# A nanobody against Immunity protein 70

The target is Immunity protein 70 of a polymorphic toxin system, or possibly one domain of it.

Target sequence: MAVGFKVKYYWYQVGHGDFLHSFFSTVSYHLEEHGWGSKYPHLLNELYQGKLETKNIEAALEELKDIKERLKEYSPSQVIWDIEDINKRPPWGDNISDEITDLSNYFVTSDGEDFINLLKNALEKGLKTKSEVLIDSI

Starting nanobody sequence: QLQLVESGGGLVQAGGSMRLSCAASGSLPGNNMGWHRQAPGKQRELVAAIRFTKTTYDDSVKGRFTISRDNTKNTVYLQMNSLKVEDTAVYYCARHKLFSDEVRYWGQGTQVTVSS

A model of the two together, with the target as the first chain:
């Protein structure tokens, strides 16, 4: 089962749901001192609940920009695969590209795309088309 | 640790309606939630699930039962209409793994009894 972002009739494929969950787990665990969605509510409490309304896309883009900058301070070994079980590790272990330097470029989709850039493009498409951004599966 | 608290069960006459509620403790999102049931002598079976904005139903309840979620209350509901004696079971709220019907956490269950 593949998951991704849907904007109108555009599809932005991410990969396995566990991978998508690992991104949000990593963000919340490291960057949200006061718990899930306390700093990035539009991404964690709206988009990751399945739908981000058009009126909140600009705020979500600002959240994503801050997330990318903050994740530069974390090494790949600090990835949180599942915030509900912090001892779980990614299925690929330490087998990652030498080009990955920190958590800001760690997340690569099943199609080989940078995840943060993919999400940015989906959010920008939502702004341009005045459409909500959905999480969906195929 | 996530805890699930069901409410709303009881005795109801056939043809009647009942609404079950399941409040989730903790601040983690309930992205994939479901209701399961176990009739006497039978295996526990999935009745309805909600994942993000999508809902799914067992064929035996489709059109009669509705699962919904109130994200502001972190609560999932099961509205049961046109109840039949065969709907008699213990109903369990469940938190599923994000993209499967595999259950991570079970509620304690609430009895629903439909009398003729």
């Amino acid at each position: 089962m593949a998951v991704g972002f849907k904007v109108k009739y555009y599809w932005y494929q991410v990969g396995h749901g566990d991978f998508l969950h690992s991104f949000f787990s990593t963000v919340s665990y490291h960057l949200e001192e006061h718990g899930w969605g306390s700093k990035y509510p539009h991404l964690l409490n709206e988009l990751y609940q399945g739908k981000l309304e058009t009126k909140n896309i600009e705020a979500a883009l600002e959240e994503l920009k801050d997330i990318k900058e903050r994740l530069k301070e974390y090494s790949p070994s600090q990835v949180i695969w599942d915030i509900e079980d912090i001892n779980k590790r990614p299925p690929w272990g330490d087998n990652i590209s030498d080009e990955i330097t920190d958590l800001s470029n760690y997340f690569v989709t099943s199609d080989g795309e940078d995840f943060i850039n993919l999400l940015k493009n989906a959010l920008e498409k939502g702004l341009k088309t005045k459409s909500e951004v959905l999480i969906d599966s195929i | 640790q996530l805890q699930l608290v069901e409410s709303g069960g009881g005795l109801v006459q056939a043809g009647g309606s009942m609404r079950l509620s399941c409040a989730a403790s903790g601040s983690l999102p309930g992205n994939n939630m479901g209701w399961h049931r176990q009739a006497p002598g039978k295996q526990r079976e999935l009745v309805a699930a909600i994942r993000f904005t999508k809902t799914t139903y067992d064929d035996s309840v489709k059109g009669r039962f509705t699962i919904s979620r109130d994200n502001t209350k972190n609560t999932v509901y099961l509205q049961m209409n046109s109840l039949k004696v065969e709907d008699t079971a213990v109903y369990y709220c469940a938190r599923h793994k994000l993209f499967s019907d595999e259950v991570r956490y079970w509620g304690q269950g609430t009895q629903v009894t439909v009398s003729s």

The site on the target spans helices (including G17, D18, H21, Y48 and Q49), strands (V3 and L134 to S137) and loops (including W36, G50 and D82 to E84). Numbering runs sequentially along each chain and follows no antibody scheme.

All structures and binding effects described here are computed rather than measured. Each design is made from, and compared with, the baseline, meaning the best design so far. The first baseline is the starting nanobody, which cannot be placed reliably on the target.

## The binding loops: CDR1, CDR2 and CDR3

Q: The binder's F99 lies in CDR3, and its contacts are unknown. True or false: with F99H, predicted binding falls below the baseline's.

A: False; it stays about the same, and the baseline is kept. The histidine design has no reliable placement either, so contacts cannot explain the result.

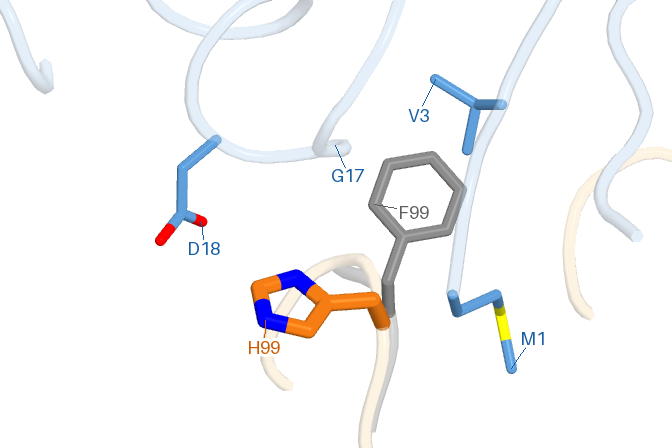
F99H, with the old side chain in gray, the new one in orange and target residues M1, V3, G17 and D18 in blue. These views use one predicted model apiece and draw its polar contacts as dashes; the description keeps to bonds found in a majority of the models.

Q: N31P in CDR1 and R104D in CDR3 replace binder residues with no established partners. Does the pair improve binding?

A: No, it is a predicted regression, and the binding position remains uncertain. Proline restricts the backbone and aspartate reverses a charge, but neither substitution can be blamed alone.

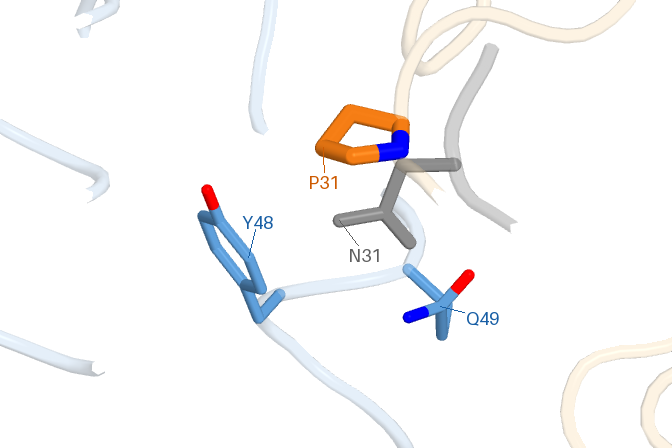
N31P, shown with target residues Y48 and Q49.

Q: Does N31L, at that same unplaced CDR1 position, do anything to binding at all?

A: Yes, it weakens predicted binding. There is still no dependable structure to consult, though leucine lacks asparagine's hydrogen-bonding amide, which may matter here.

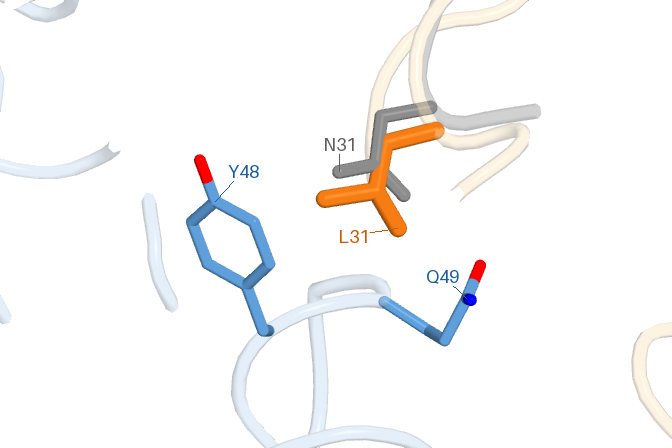
N31L, shown with target residues Y48 and Q49.

Q: S27R replaces a small CDR1 residue of unknown contacts with a long, positive one. What is its impact on binding strength?

A: Computed binding strength is essentially unaffected. The arginine rests against the target's W36, but that brings no clear advantage, and the substitution is not kept.

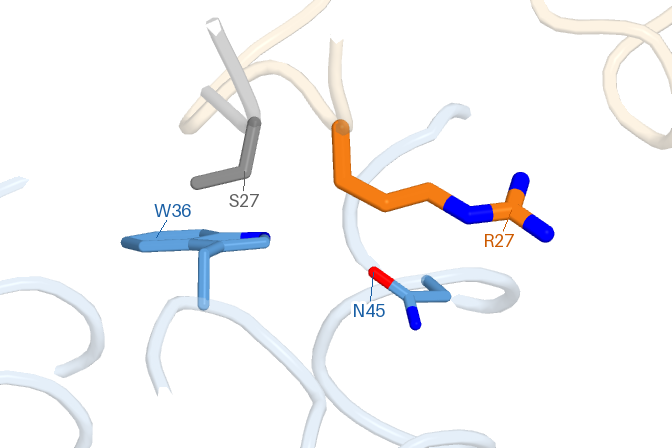
S27R, shown with target residues W36 and N45.

Q: Would P29M in CDR1 together with F52W in CDR2 help or hurt? Neither old residue has known contacts in the baseline.

A: Hurt, according to the prediction. One substitution frees the backbone and the other enlarges an aromatic ring, but the complex is too uncertain to show a cause.

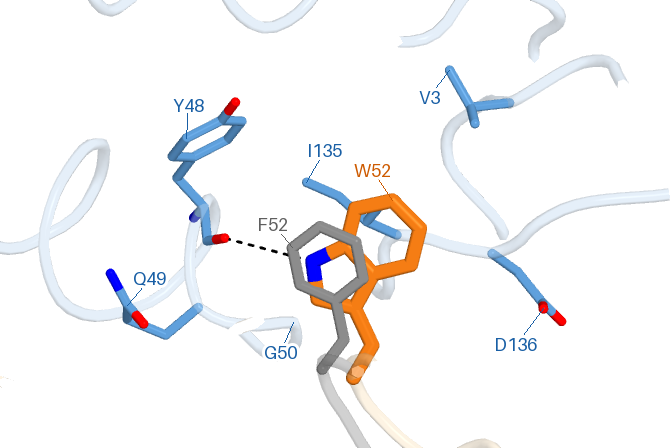
F52W, shown with target residues V3, Y48, Q49, G50, I135 and D136.

Q: What is your verdict on L98W, at a CDR3 leucine whose partners are undefined: a help, a hindrance or neither?

A: A large predicted help, and this design becomes the baseline. W98 hydrogen-bonds to the target's D18 and lies against H21 and D82. Its indole offers both a broad surface and an NH donor, which probably help settle the loop on the target.

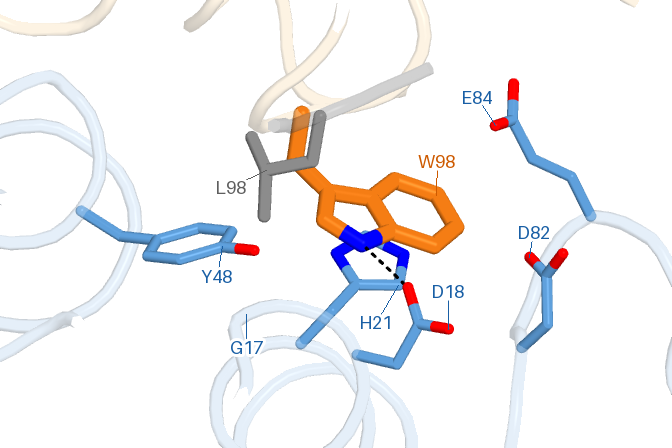
L98W, shown with target residues G17, D18, H21, Y48, D82 and E84.

## CDR3 and the helix around D18

Q: Beside the binder's W98, which contacts the target's D18, H21 and D82, F99 touches V3, G17, L20 and I135. True or false: with W98L and F99Y, the design is expected to bind less well than the baseline.

A: True, and by a large predicted margin. L98 retains only H21, while Y99 meets M1, V3 and G17. Losing the indole's contacts is a plausible cause, although the tyrosine may contribute.

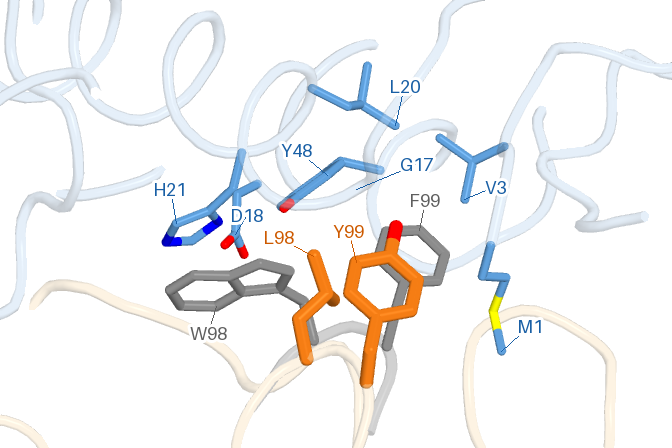
W98L and F99Y, shown with target residues M1, V3, G17, D18, L20, H21 and Y48.

Q: W98I alone replaces the ring that bonds to the target's D18 and touches H21 and D82. Is this an improvement?

A: No, it is a large predicted regression. I98 reaches only H21, and the binder's N31 loses its packing and backbone hydrogen bond with the target's Q49. In this baseline, a smaller aliphatic side chain seems unable to hold the wider interface in place.

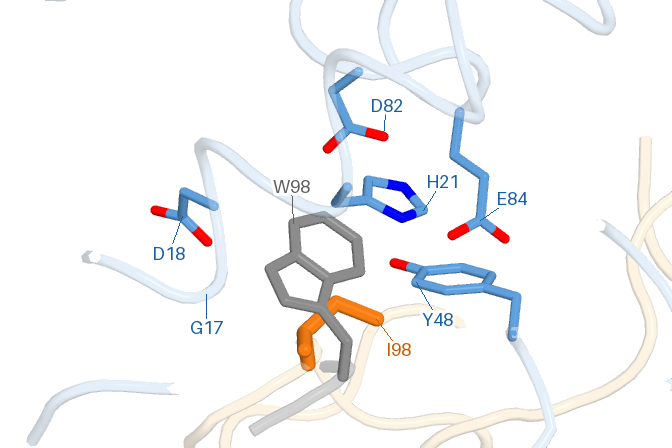
W98I, shown with target residues G17, D18, H21, Y48, D82 and E84.

Q: The binder's F99 sits among the target's V3, G17, L20 and I135. Does F99Y by itself do anything to binding?

A: Yes, it weakens modelled binding. Y99 lies along H16, G17 and D18, hydrogen-bonding to H16 and D18. The binder's L28, P29 and R51 gain contacts, but the target's Q49 loses its bond to the N31 backbone and its contact with F52. The hydroxyl may draw the ring away from a nonpolar patch that suits it better.

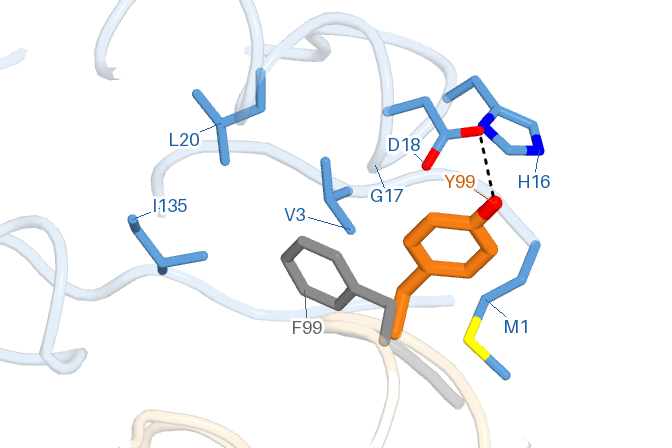
F99Y, shown with target residues V3, H16, G17, D18, L20 and I135.

## CDR1 near W36 and Q49

Q: The binder's S27 touches the target's G35 and shares a backbone-to-backbone hydrogen bond with W36, while the binder's G30 only grazes Q49. What is the impact of S27F with G30L?

A: Predicted binding strength increases, and both substitutions join W98 in the baseline. F27 rests on W36, while L30 still just brushes Q49. Elsewhere, the binder's F99 gains contact with D136 and S137, and its Y105 bonds to the E84 backbone. Q49 loses the N31 backbone bond and the F52 contact, and W98 leaves D82. Aromatic packing against W36 may explain the gain, but neither substitution is tested alone.

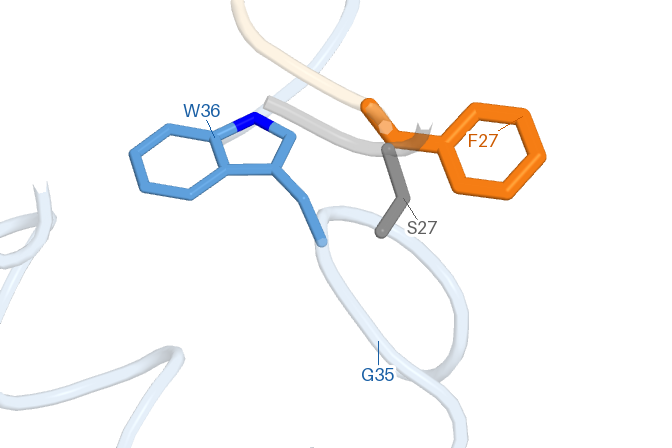
S27F, shown with target residues G35 and W36.

## CDR3 and CDR2 across the helices and strands

Q: The binder's W98 now lies against the target's G17, D18 and H21 and hydrogen-bonds to Y48. Would W98I help or hurt in this setting?

A: Help, the prediction says, and I98 enters the baseline. It touches G17 and H21, while the binder's framework N71 gains contact with Q49 and its Y105 hydrogen-bonds to E84. The binder's K97 replaces R104 as the positive charge near the target's K88.

The same substitution is strongly unfavorable without F27 and L30, so its effect depends on the background. Perhaps the altered CDR1 steadies the complex enough that the indole is dispensable, and a compact residue then lets other contacts settle.

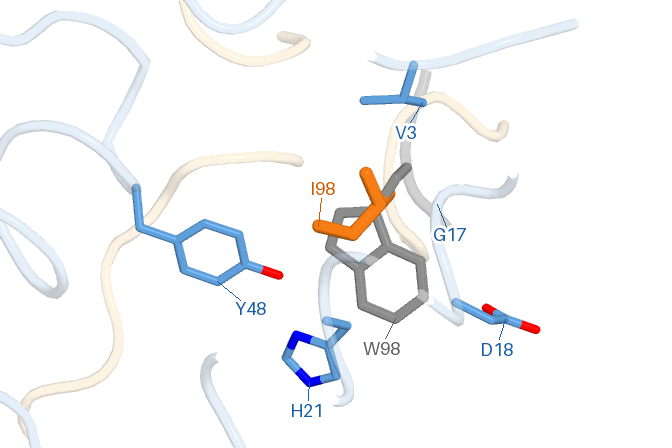
W98I, shown with target residues V3, G17, D18, H21 and Y48.

Q: K54 in CDR2 forms a salt bridge with the target's D136. What is your verdict on K54R: a help, a hindrance or neither?

A: Neither, really; predicted binding is about the same, so K54 stays. Arginine keeps the salt bridge and adds packing against D136, suggesting that the positive charge matters more than the group carrying it.

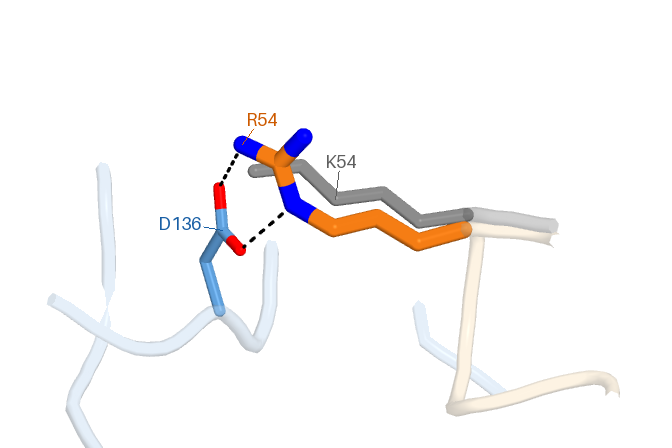
K54R, shown with target residue D136.

Q: F99 in CDR3 now contacts the target's strand residues V3, I135, D136 and S137. True or false: with F99W, predicted binding no longer matches the baseline's.

A: True, the design is predicted to bind less well. W99 gains a hydrogen bond to S137 but leaves I135. The binder also loses the hydrogen bonds from its L30 backbone to Q49 and from Y105 to E84. As with tyrosine, a new polar bond seems a poor trade for nonpolar contact with I135.

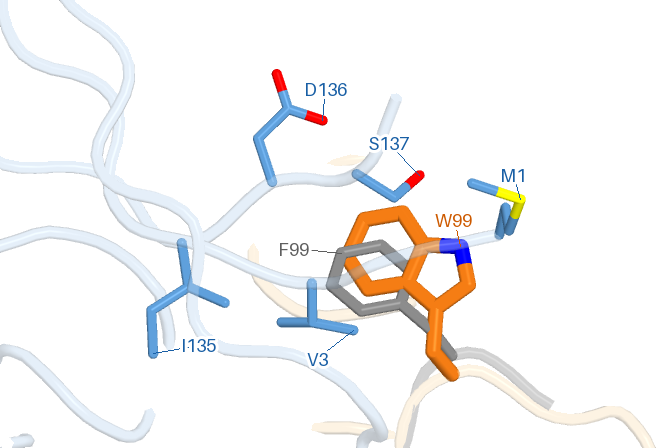
F99W, shown with target residues M1, V3, I135, D136 and S137.

Q: F52 in CDR2 nestles against the target's Y48, G50 and I135. Does F52I represent an improvement?

A: No, it is a large computed regression. I52 keeps Y48 and I135 but misses G50. The binder's K54 loses its salt bridge, and its L30 and R69 lose interactions with Q49. In CDR3, K97 gains a salt bridge to the target's D18 and F99 reaches G17 and L20, without making up the difference. The flat ring probably helps seat the binder against Q49 and G50.

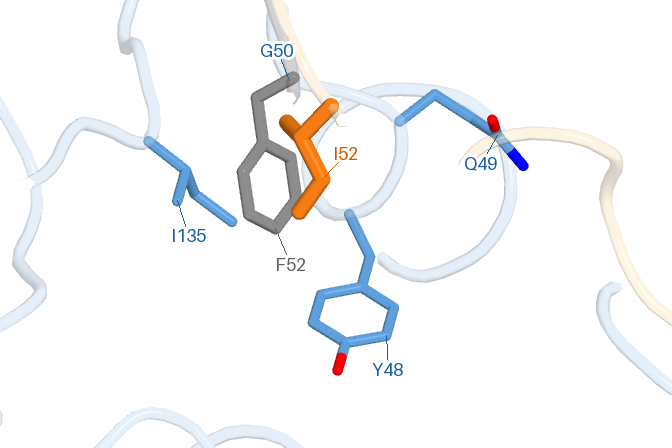
F52I, shown with target residues Y48, Q49, G50 and I135.

## CDR3 and the acidic loop

Q: The binder's R104 forms salt bridges with the target's D82 and E84 and also leans on E84. Does R104F do anything to binding?

A: Yes, it greatly weakens predicted binding. F104 touches both acids but cannot pair with their charges. The binder's Y105 loses its hydrogen bond to E84, while its L28 gains contact with I83. This acidic loop appears to need a positive partner.

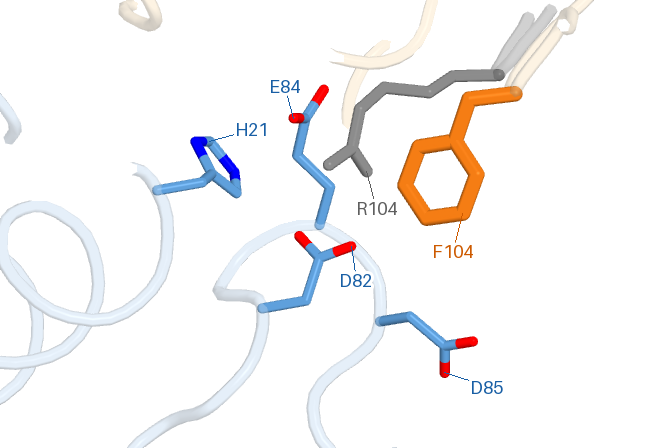
R104F, shown with target residues H21, D82, E84 and D85.

## The whole interface

The best design of the series differs from the start by S27F, G30L and L98I. It ranks far above the start in predicted binding, and its interface is modelled with confidence.

Final sequence: QLQLVESGGGLVQAGGSMRLSCAASGFLPLNNMGWHRQAPGKQRELVAAIRFTKTTYDDSVKGRFTISRDNTKNTVYLQMNSLKVEDTAVYYCARHKIFSDEVRYWGQGTQVTVSS

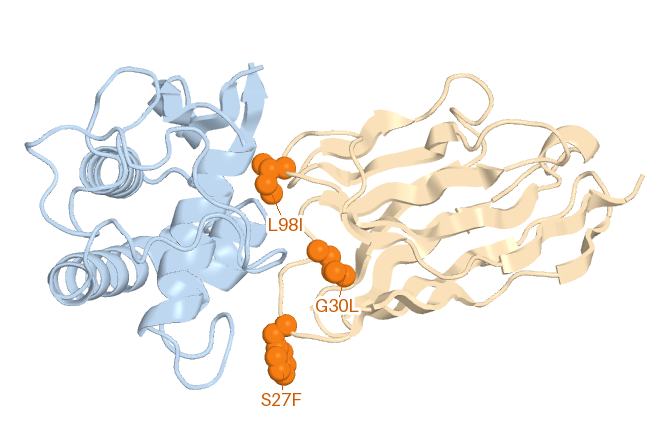
The final complex, with the target in pale blue, the binder in pale orange and the side chains changed by S27F, G30L and L98I as orange spheres.

In CDR1, the predictions favor a nonpolar surface over the target's W36, supplied by F27, L28 and P29, with F27 and L30 supported only as a pair. The target's Y48 and Q49 take hydrogen bonds from N31, the L30 backbone and the framework residues R69 and N71.

In CDR2, they favor phenylalanine at 52 against the target's Y48, G50 and I135, and either lysine or arginine at 54 opposite D136. In CDR3, they favor phenylalanine at 99 against the target's V3 and I135, and arginine at 104 facing D82 and E84, with the binder's R95 and Y105 also engaging E84. Position 98, beside the target's H21, depends on context: tryptophan is preferred with the original CDR1, and isoleucine once F27 and L30 are present.

The predictions argue against leucine at 31, isoleucine at 52, tyrosine or tryptophan at 99, and removing the positive charge at 104. They also favor rechecking a substitution whenever another loop changes, since its effect can reverse.